Reshaping an antibody Fv against a HIT domain protein

The target was a HIT domain-containing protein from Lachnoanaerobaculum.

Target sequence: MKDNNCAYCVQGDLLDKFGYPVGQMESGYLYIFKEQTKMGRVILAYKDHVSEIVDISDEERNLFFADVNKIAKVVHKVFAPSKVNYGMYGDTGCHLHMHIVPKYEGGDEWGSTFTMNPDKKYLKDSDYEEMAKIFRRDLNIEK

Starting Fv, with heavy (HC) and light (LC) chains each numbered sequentially: VH: EVQLVESGGGLVKPGGSLRLSCAASGYTILFYETHWVRQAPGKGLEWIGYIVLALDELHYNEKFKTRFTISVDKAKNSAYLQMNSLRAEDTAVYYCTRDIGGSGISAYWGQGTLVTVSS VL: DIQMTQSPSSLSASVGDRVTITCRASEDISNKLAWYQQKPGKVPKLLIYDASSLHTGVPSRFSGTGSGTDYTLTISSLQPEDVATYFCQQTYKLPLTFGQGTKLEIK

Here is the predicted structure of the unmutated complex.
């Protein structure tokens, strides 16, 4: 199912506002969140346009969370965060996705919830591709 | 395991130059603050500056800005401190450090490399 | 630049004593203060960040308090291995600056 107003369905310019494509996983698509105050923050978007985890089968939900776990292991290996936070928020969005957010003891927002859409730190364009290559290698996925 | 290893220290005459290296392992240096800090023998700690190559962030203590240059080679996972026009008061152990997630707090320290500036 | 002033410059205490070291900033640093320990012949080690948060692996006898311009490191019961020089550092704004250090010795 697709929606012409959904950044995850249409991709292109809508997605480019906030995400950098990494590649396809079994349950969906992985993106680097462009705002990198929390270095290594990524988004896993479910493969289909569904609103919430209650809208998919138990089996598909388990595959989605398995992919979240695989991504989080790579985040731990590469960025060595103190903890990873996970957020599925979508009051106004209609496409199931998971923010996977590394956090650092003594760093930004340690001890509280992460800000959904900060606007502070962005990588150079070529360095998003460098980060994406690291994820593709360690997850064994293509772009 | 996060590790930092400094090298390149030694004896140099006043007015000379040295390049210090900081080899990082256990993480990708491109994405982190790498700080340089020095400690003169028997003295306190002095912050030199830091770099985050991925963010185009490069900041110096103004005391050093005209003589010292910080850089990162992402292919070698290493940072560098180029020191020019060295003076006797630059004699110190030089450390590279990694911060805690953009905080400026030095959680990881190398073993340091000694620079001696003497006639 | 923010100047950091430690007191005392040195002190001697007995094993088991409660030891306090103070650090004063020349302006409000909003709890952006770290404490480091440097044992003789060793590199500095992070003890406390954000004025009061204990870094992983640091013994619980170390604690930090303070706010605004005035901060304190406390060792609740001094141990022989705590012989070191202690530094505070503000992380509030650039240039990052350290206190001059406090040398702690056992009587």
């Amino acid at each position: 199912m697709k929606d012409n107003n959904c950044a995850y369905c249409v991709q292109g310019d809508l997605l480019d506002k906030f995400g950098y494509p990494v590649g396809q996983m079994e349950s969906g698509y992985l993106y680097i969140f462009k705002e990198q105050t929390k270095m290594g923050r990524v988004i896993l978007a479910y493969k289909d346009h569904v609103s919430e985890i209650v809208d998919i089968s138990d089996e598909e939900r388990n595959l989605f969370f398995a992919d979240v776990n695989k991504i989080a292991k790579v985040v731990h290996k590469v960025f060595a965060p103190s903890k990873v936070n996970y957020g599925m928020y979508g009051d106004t969005g209609c496409h199931l996705h998971m923010h996977i957010v590394p956090k650092y003891e003594g760093g930004d927002e340690w001890g509280s919830t992460f800000t959904m859409n900060p606007d502070k730190k962005y990588l150079k364009d070529s360095d998003y591709e460098e980060m994406a290559k690291i994820f593709r290698r360690d997850l064994n996925i293509e772009k | 395991e996060v590790q930092l290893v400094e090298s390149g220290g030694g004896l140099v005459k006043p007015g000379g130059s040295l390049r210090l290296s900081c080899a990082a392992s256990g993480y990708t240096i491109l994405f982190y603050e790498t700080h340089w800090v020095r400690q003169a023998p028997g003295k306190g700690l002095e912050w030199i500056g830091y770099i985050v190559l991925a963010l185009d962030e490069l900041h110096y203590n103004e005391k050093f800005k005209t003589r010292f240059t910080i850089s990162v080679d992402k292919a070698k996972n290493s940072a560098y401190l180029q020191m020019n026009s060295l003076r006797a008061e630059d004699t110190a152990v030089y450390y590279c450090t990694r911060d805690i997630g953009g905080s400026g707090i030095s959680a990881y320290w190398g073993q340091g490399t000694l620079v001696t500036v003497s006639s | 630049d923010i100047q950091m002033t430690q007191s005392p410059s040195s002190l001697s205490a007995s094993v088991g004593d409660r030891v306090t070291i103070t650090c004063r900033a020349s302006e409000d640093i909003s709890n952006k203060l770290a404490w480091y320990q440097q044992k003789p012949g060793k590199v500095p080690k992070l003890l406390i960040y954000d004025a009061s948060s204990l870094h992983t692996g640091v013994p619980s006898r170390f604690s930090g308090t303070g706010s605004g311009t005035d901060y304190t490191l406390t060792i609740s019961s001094l141990q022989p291995e705590d012989v070191a020089t202690y530094f505070c550092q503000q992380t509030y704004k650039l240039p990052l600056t350290f206190g001059q250090g406090t040398k702690l010795e056992i009587k």

Every complex described here was modelled, and every binding outcome is a prediction rather than a measurement.

Round 1 combined HC Phe31→Ile and HC Asp56→Glu. The phenylalanine had rested against target Met39, Phe79 and Met131, while the aspartate formed a salt bridge with target Lys124. Predicted binding was much weaker, so the starting Fv remained the working design. The variant could not be placed reliably on the target, leaving the cause uncertain, though losing a ring from a hydrophobic patch may have contributed.

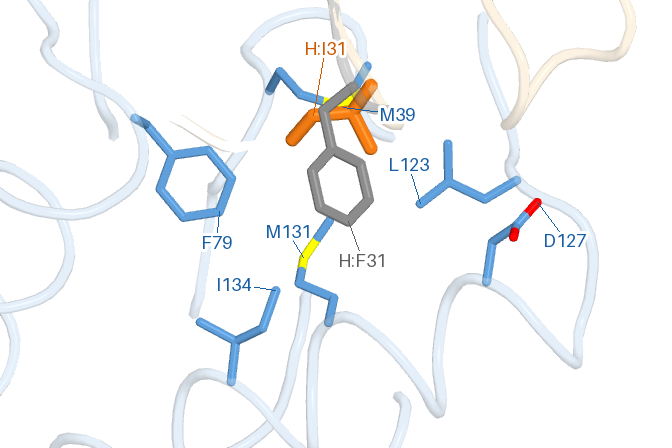
HC Phe31→Ile near target Met39, Phe79 and Met131, with the old side chain gray, the new one orange and target residues blue. Dashes in these pictures mark polar contacts in a single prediction; the text follows the consensus of the predictions, so the two can differ.

Round 2 tried LC Leu54→Ile and LC Thr56→Asn. The leucine had only grazed target Glu105, whereas the threonine hydrogen-bonded to it. Predicted binding hardly moved, and neither substitution was kept. Both new residues merely brushed Glu105, but a salt bridge appeared between HC Glu57 and target Lys121, perhaps offsetting the lost bond.

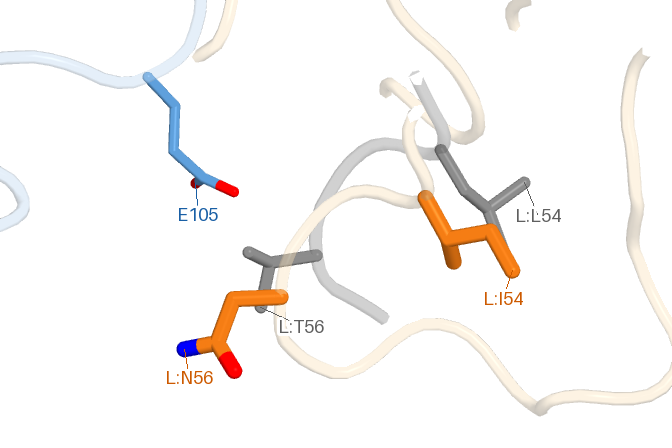
LC Leu54→Ile and LC Thr56→Asn beside target Glu105.

In round 3, HC Leu55→Ile changed a residue lying against target Lys121 and Leu123, and HC Arg98→Asn changed one at the edge of target Phe79 and Ala80. With predicted binding about the same, the working design stood. The isoleucine retained only Leu123, the asparagine made no lasting contact, and HC Ile100 left target Glu105 and Gly106. The contacts did not explain why these losses were tolerated.

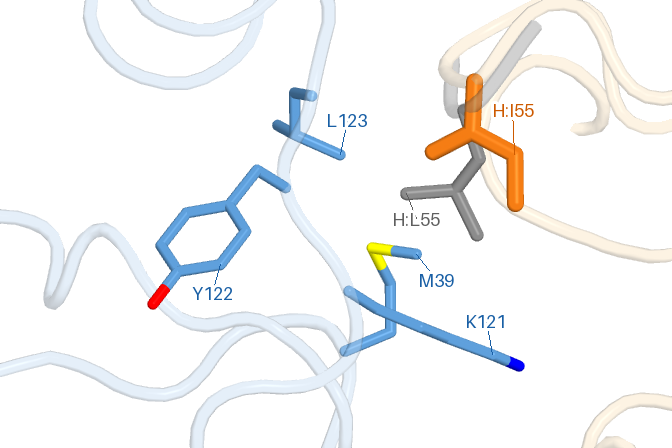
HC Leu55→Ile near target Met39, Lys121, Tyr122 and Leu123.

Round 4 paired HC Tyr32→Phe with LC His55→Phe. The tyrosine had leaned on target Phe79 and Tyr104, hydrogen-bonding to the former's backbone and to the latter, while the histidine scarcely reached target Glu105. Predicted binding became much stronger, and this variant became the working design.

HC Phe32 gave up the hydrogen bonds but kept the aromatic packing and added target Met39, and LC Phe55 settled against Glu105. HC Thr28 and HC Arg98 gained hydrogen bonds to the backbones of target Val78 and Phe79, respectively, though LC Tyr49 lost its bond to Glu105. Burying a hydroxyl means stripping away its water, so a plain ring may have suited this hydrophobic patch better, but either substitution could have driven the gain.

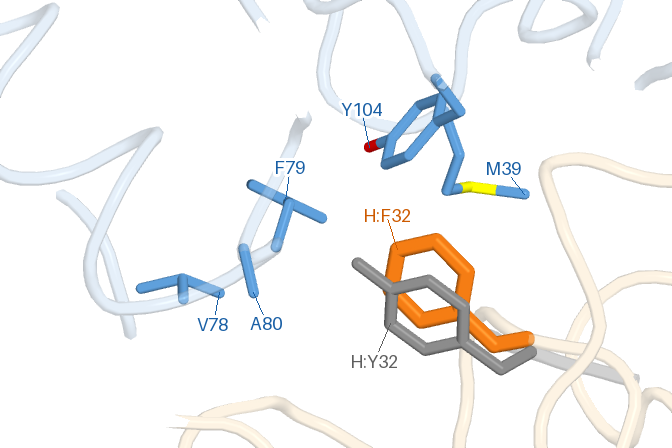
HC Tyr32→Phe among target Met39, Phe79 and Tyr104.

Round 5 introduced HC Leu55→Phe and HC Ile105→Leu. The old leucine by then touched target Met39, Lys121 and Leu123, and the isoleucine skimmed target Gly106. The pair gave stronger predicted binding and was carried forward. HC Phe55 extended its reach to target Tyr122, and HC Leu105 sat against Gly106. HC Arg98 added a hydrogen bond to the backbone of target Ala80, while HC Leu30 shifted from target Asp127 to Glu130 and other Asp127 contacts lapsed. Fuller packing at either substituted site plausibly helped.

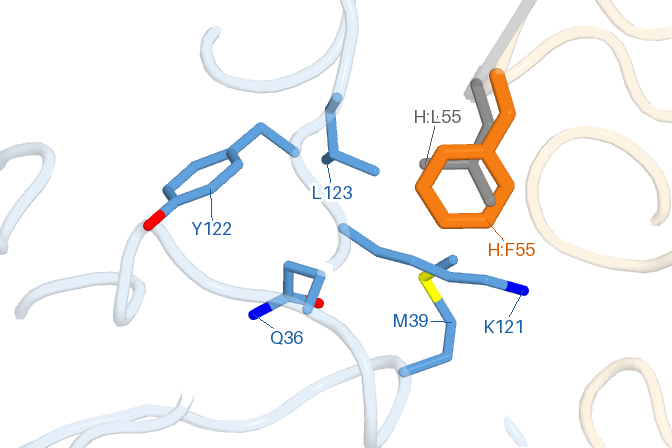
HC Leu55→Phe beside target Met39, Lys121, Tyr122 and Leu123.

Round 6 tested HC Leu53→Pro and LC Leu54→Met. Both leucines were peripheral, the first near target Lys124 and Asp127, the second near target Glu105. Binding was predicted to be far weaker, and the pair was dropped. The replacements stayed peripheral, but HC Ala54 lost its backbone hydrogen bond with Lys124, HC Arg98 its bond to target Ala80, and HC Phe31 traded target Ile134 for Leu123. Proline restricts backbone geometry and may have distorted the loop carrying HC Ala54.

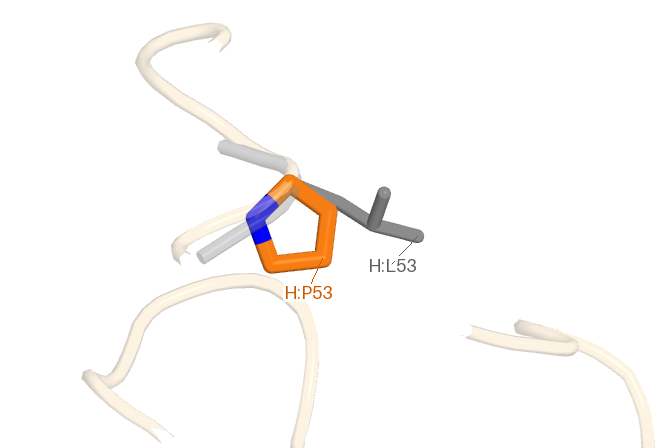
HC Leu53→Pro, with no target residue near enough to be drawn.

Round 7 made HC Leu30→Gln, where the leucine lay against target Glu130, and HC Leu53→Asp, on the fringe of target Lys124 and Asp127. There was no clear change in predicted binding, so neither was adopted. The glutamine hydrogen-bonded to Asp127 and Glu130, and the aspartate formed a salt bridge with Lys124. Its negative charge also sat close to Asp127, and that repulsion, with the cost of dehydrating polar groups, may have cancelled the gains.

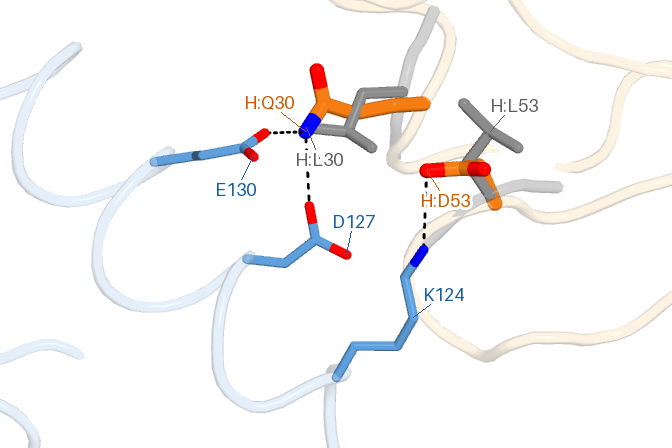
HC Leu30→Gln and HC Leu53→Asp with target Lys124, Asp127 and Glu130.

Round 8 brought HC Phe55→Tyr and HC Leu105→Trp. The phenylalanine had covered target Met39 and Lys121 through Leu123, and the leucine met target Gly106. Predicted binding held level, and the working design was retained. The tyrosine hydrogen-bonded to the backbone of target Gln36 but lost Tyr122, while the tryptophan still reached only Gly106. With HC Arg98 also releasing target Ala80, the added bulk seemed merely to exchange contacts.

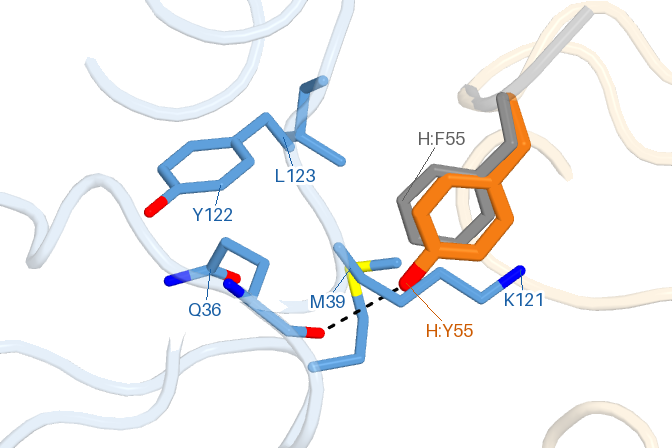
HC Phe55→Tyr near target Gln36, Met39 and Lys121 through Leu123.

In round 9 came HC Phe31→Val and HC Phe32→Leu. Both rings had touched target Met39 and Phe79, with the first also reaching Met131 and Ile134, and the second Tyr104. Predicted binding weakened, and the variant was set aside. The valine lost Ile134 and the leucine lost Phe79. Although HC Tyr27 and HC Thr28 picked up contact with Phe79, the smaller side chains probably filled the patch less well.

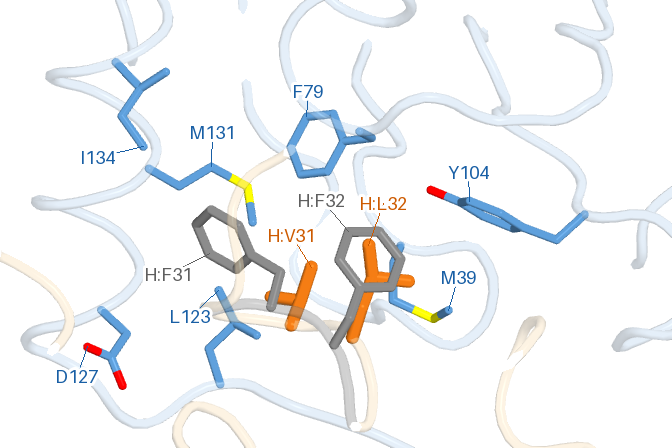
HC Phe31→Val and HC Phe32→Leu among target Met39, Phe79, Tyr104, Met131 and Ile134.

Round 10 joined HC Phe31→Ile, in that same hydrophobic patch, with HC Ile100→Leu, whose original side chain lay along target Tyr104, Glu105 and Gly106. The result was much weaker predicted binding, and both were discarded. HC Ile31 gained target Gln36 and Leu123 but lost Ile134, HC Leu100 held only Glu105, and the backbone bond between HC Ala54 and target Lys124 disappeared. Both sites stayed hydrophobic, suggesting that shape mattered too.

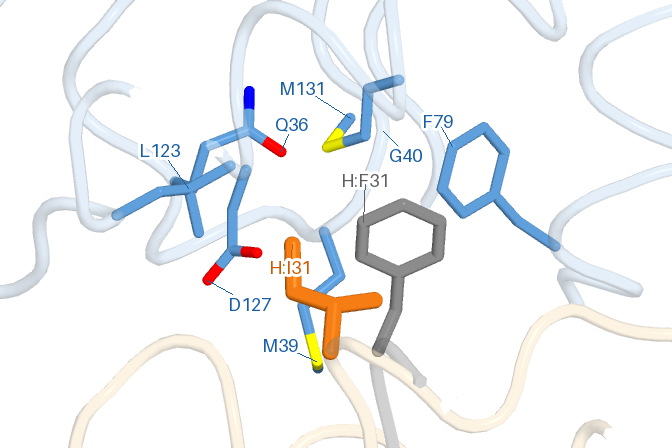
HC Phe31→Ile with target Gln36, Met39, Phe79, Leu123 and Met131.

Round 11 applied HC Phe32→Tyr and HC Phe55→Leu, restoring the starting residues. The first ring had contacted target Met39, Phe79 and Tyr104, the second Met39 and Lys121 through Leu123. Predicted binding came out far weaker, so both phenylalanines stayed. The leucine kept the same partners, but the tyrosine lost Met39 and Tyr104. It hydrogen-bonded to the Phe79 backbone, while HC Arg98 lost its bond there and HC Thr28 lost its backbone pairing with target Val78. The hydroxyl may have disrupted this network, although its effect was not isolated.

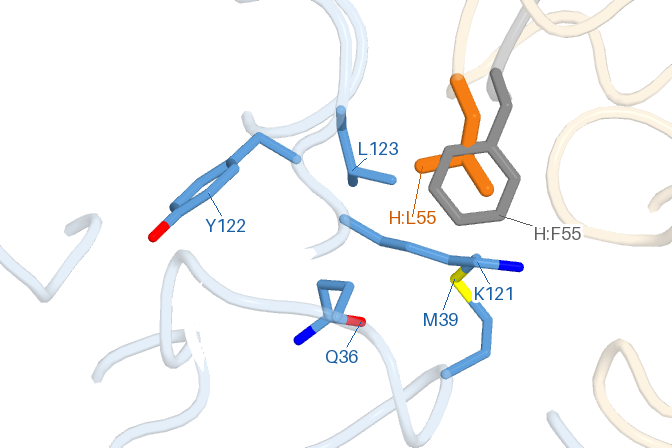
HC Phe55→Leu beside target Met39, Lys121, Tyr122 and Leu123.

Round 12 examined HC Arg98→Lys and LC Tyr49→Lys. The arginine had hydrogen-bonded to the backbone of target Phe79 and Ala80, and the tyrosine lay over target Glu105 and Gly106. Much weaker predicted binding ruled the pair out. HC Lys98 found no stable partner, and LC Lys49 touched only Gly106, forming no salt bridge with Glu105. Lysine probably could not reproduce arginine's spread of hydrogen-bond donors, tyrosine's flat surface, or both.

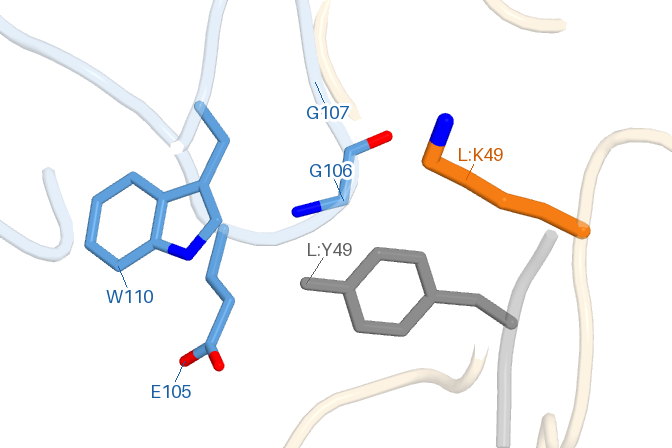
LC Tyr49→Lys near target Glu105, Gly106, Gly107 and Trp110.

Round 13 combined HC Phe31→Tyr, at the ring contacting target Met39, Phe79, Met131 and Ile134, with HC Asp56→Ser, at the salt bridge to target Lys124. Predicted binding was weaker, and neither was kept. The tyrosine preserved the ring's contacts and added a hydrogen bond to the Met131 backbone, whereas the serine hardly reached Lys124. The missing salt bridge was a likely cause, though burying the new hydroxyl may also have carried a cost.

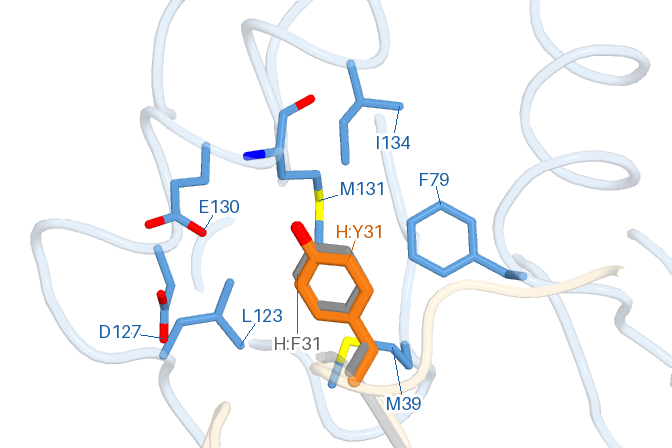
HC Phe31→Tyr among target Met39, Phe79, Met131 and Ile134.

Round 14 tried HC Ala54→Leu and LC Phe55→Pro. The alanine had bonded backbone to backbone with target Lys124, and the phenylalanine rested on target Glu105. The prediction was for weaker binding, leaving the working design unchanged. The leucine reached target Met39, Leu123 and Asp127 but lost the backbone bond, and the proline only grazed Glu105. The new packing apparently did not repay those losses.

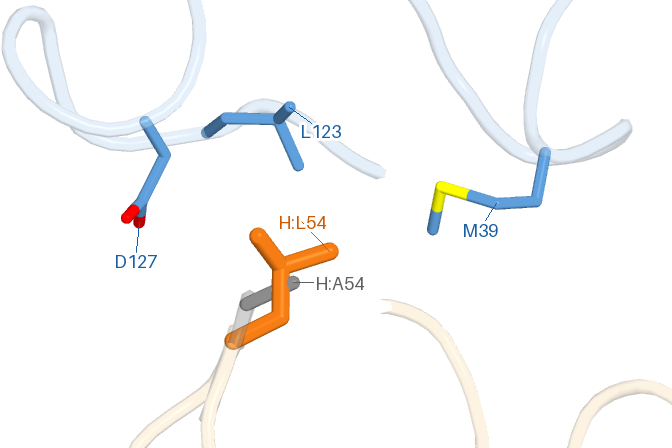
HC Ala54→Leu beside target Met39, Leu123 and Asp127.

The best design overall came from round 5, carrying HC Tyr32→Phe, HC Leu55→Phe, HC Ile105→Leu and LC His55→Phe. Its interface was modelled confidently, and its predicted binding was much stronger than the starting Fv's.

Final sequence: VH: EVQLVESGGGLVKPGGSLRLSCAASGYTILFFETHWVRQAPGKGLEWIGYIVLAFDELHYNEKFKTRFTISVDKAKNSAYLQMNSLRAEDTAVYYCTRDIGGSGLSAYWGQGTLVTVSS VL: DIQMTQSPSSLSASVGDRVTITCRASEDISNKLAWYQQKPGKVPKLLIYDASSLFTGVPSRFSGTGSGTDYTLTISSLQPEDVATYFCQQTYKLPLTFGQGTKLEIK

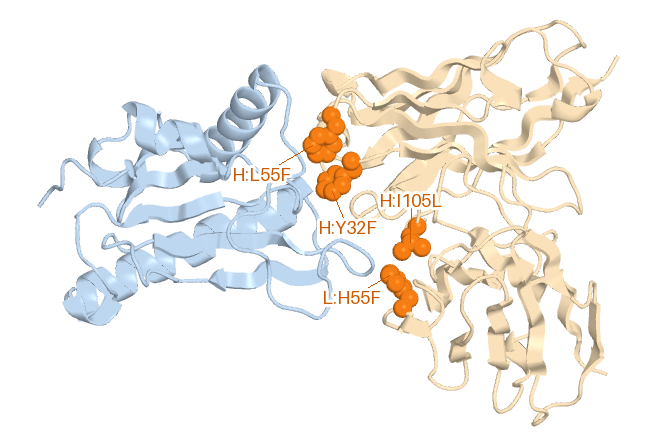
The whole final complex, with the target pale blue, the binder pale orange and side chains that differ from the start as orange spheres.

Because substitutions came in pairs, preferences at single positions remained inferences. The predictions favored phenylalanines at HC 31 and HC 32 against the hydrophobic patch around target Met39 and Phe79, and an aromatic ring at HC 55 along target Lys121 through Leu123. Around target Glu105 and Gly106, they favored packing from HC Ile100, HC Leu105, LC Tyr49 and LC Phe55. The preferred polar anchors were HC Thr28 and HC Arg98 on the target backbone from Val78 to Ala80, plus a small HC Ala54 and an acidic HC Asp56 at target Lys124. Extra polar contacts at HC 30 and HC 53 offered no net predicted benefit. The predictions argued against shrinking or hydroxylating the rings at HC 31 and HC 32, placing proline at HC 53 or LC 55, and using lysine at HC 98 or LC 49.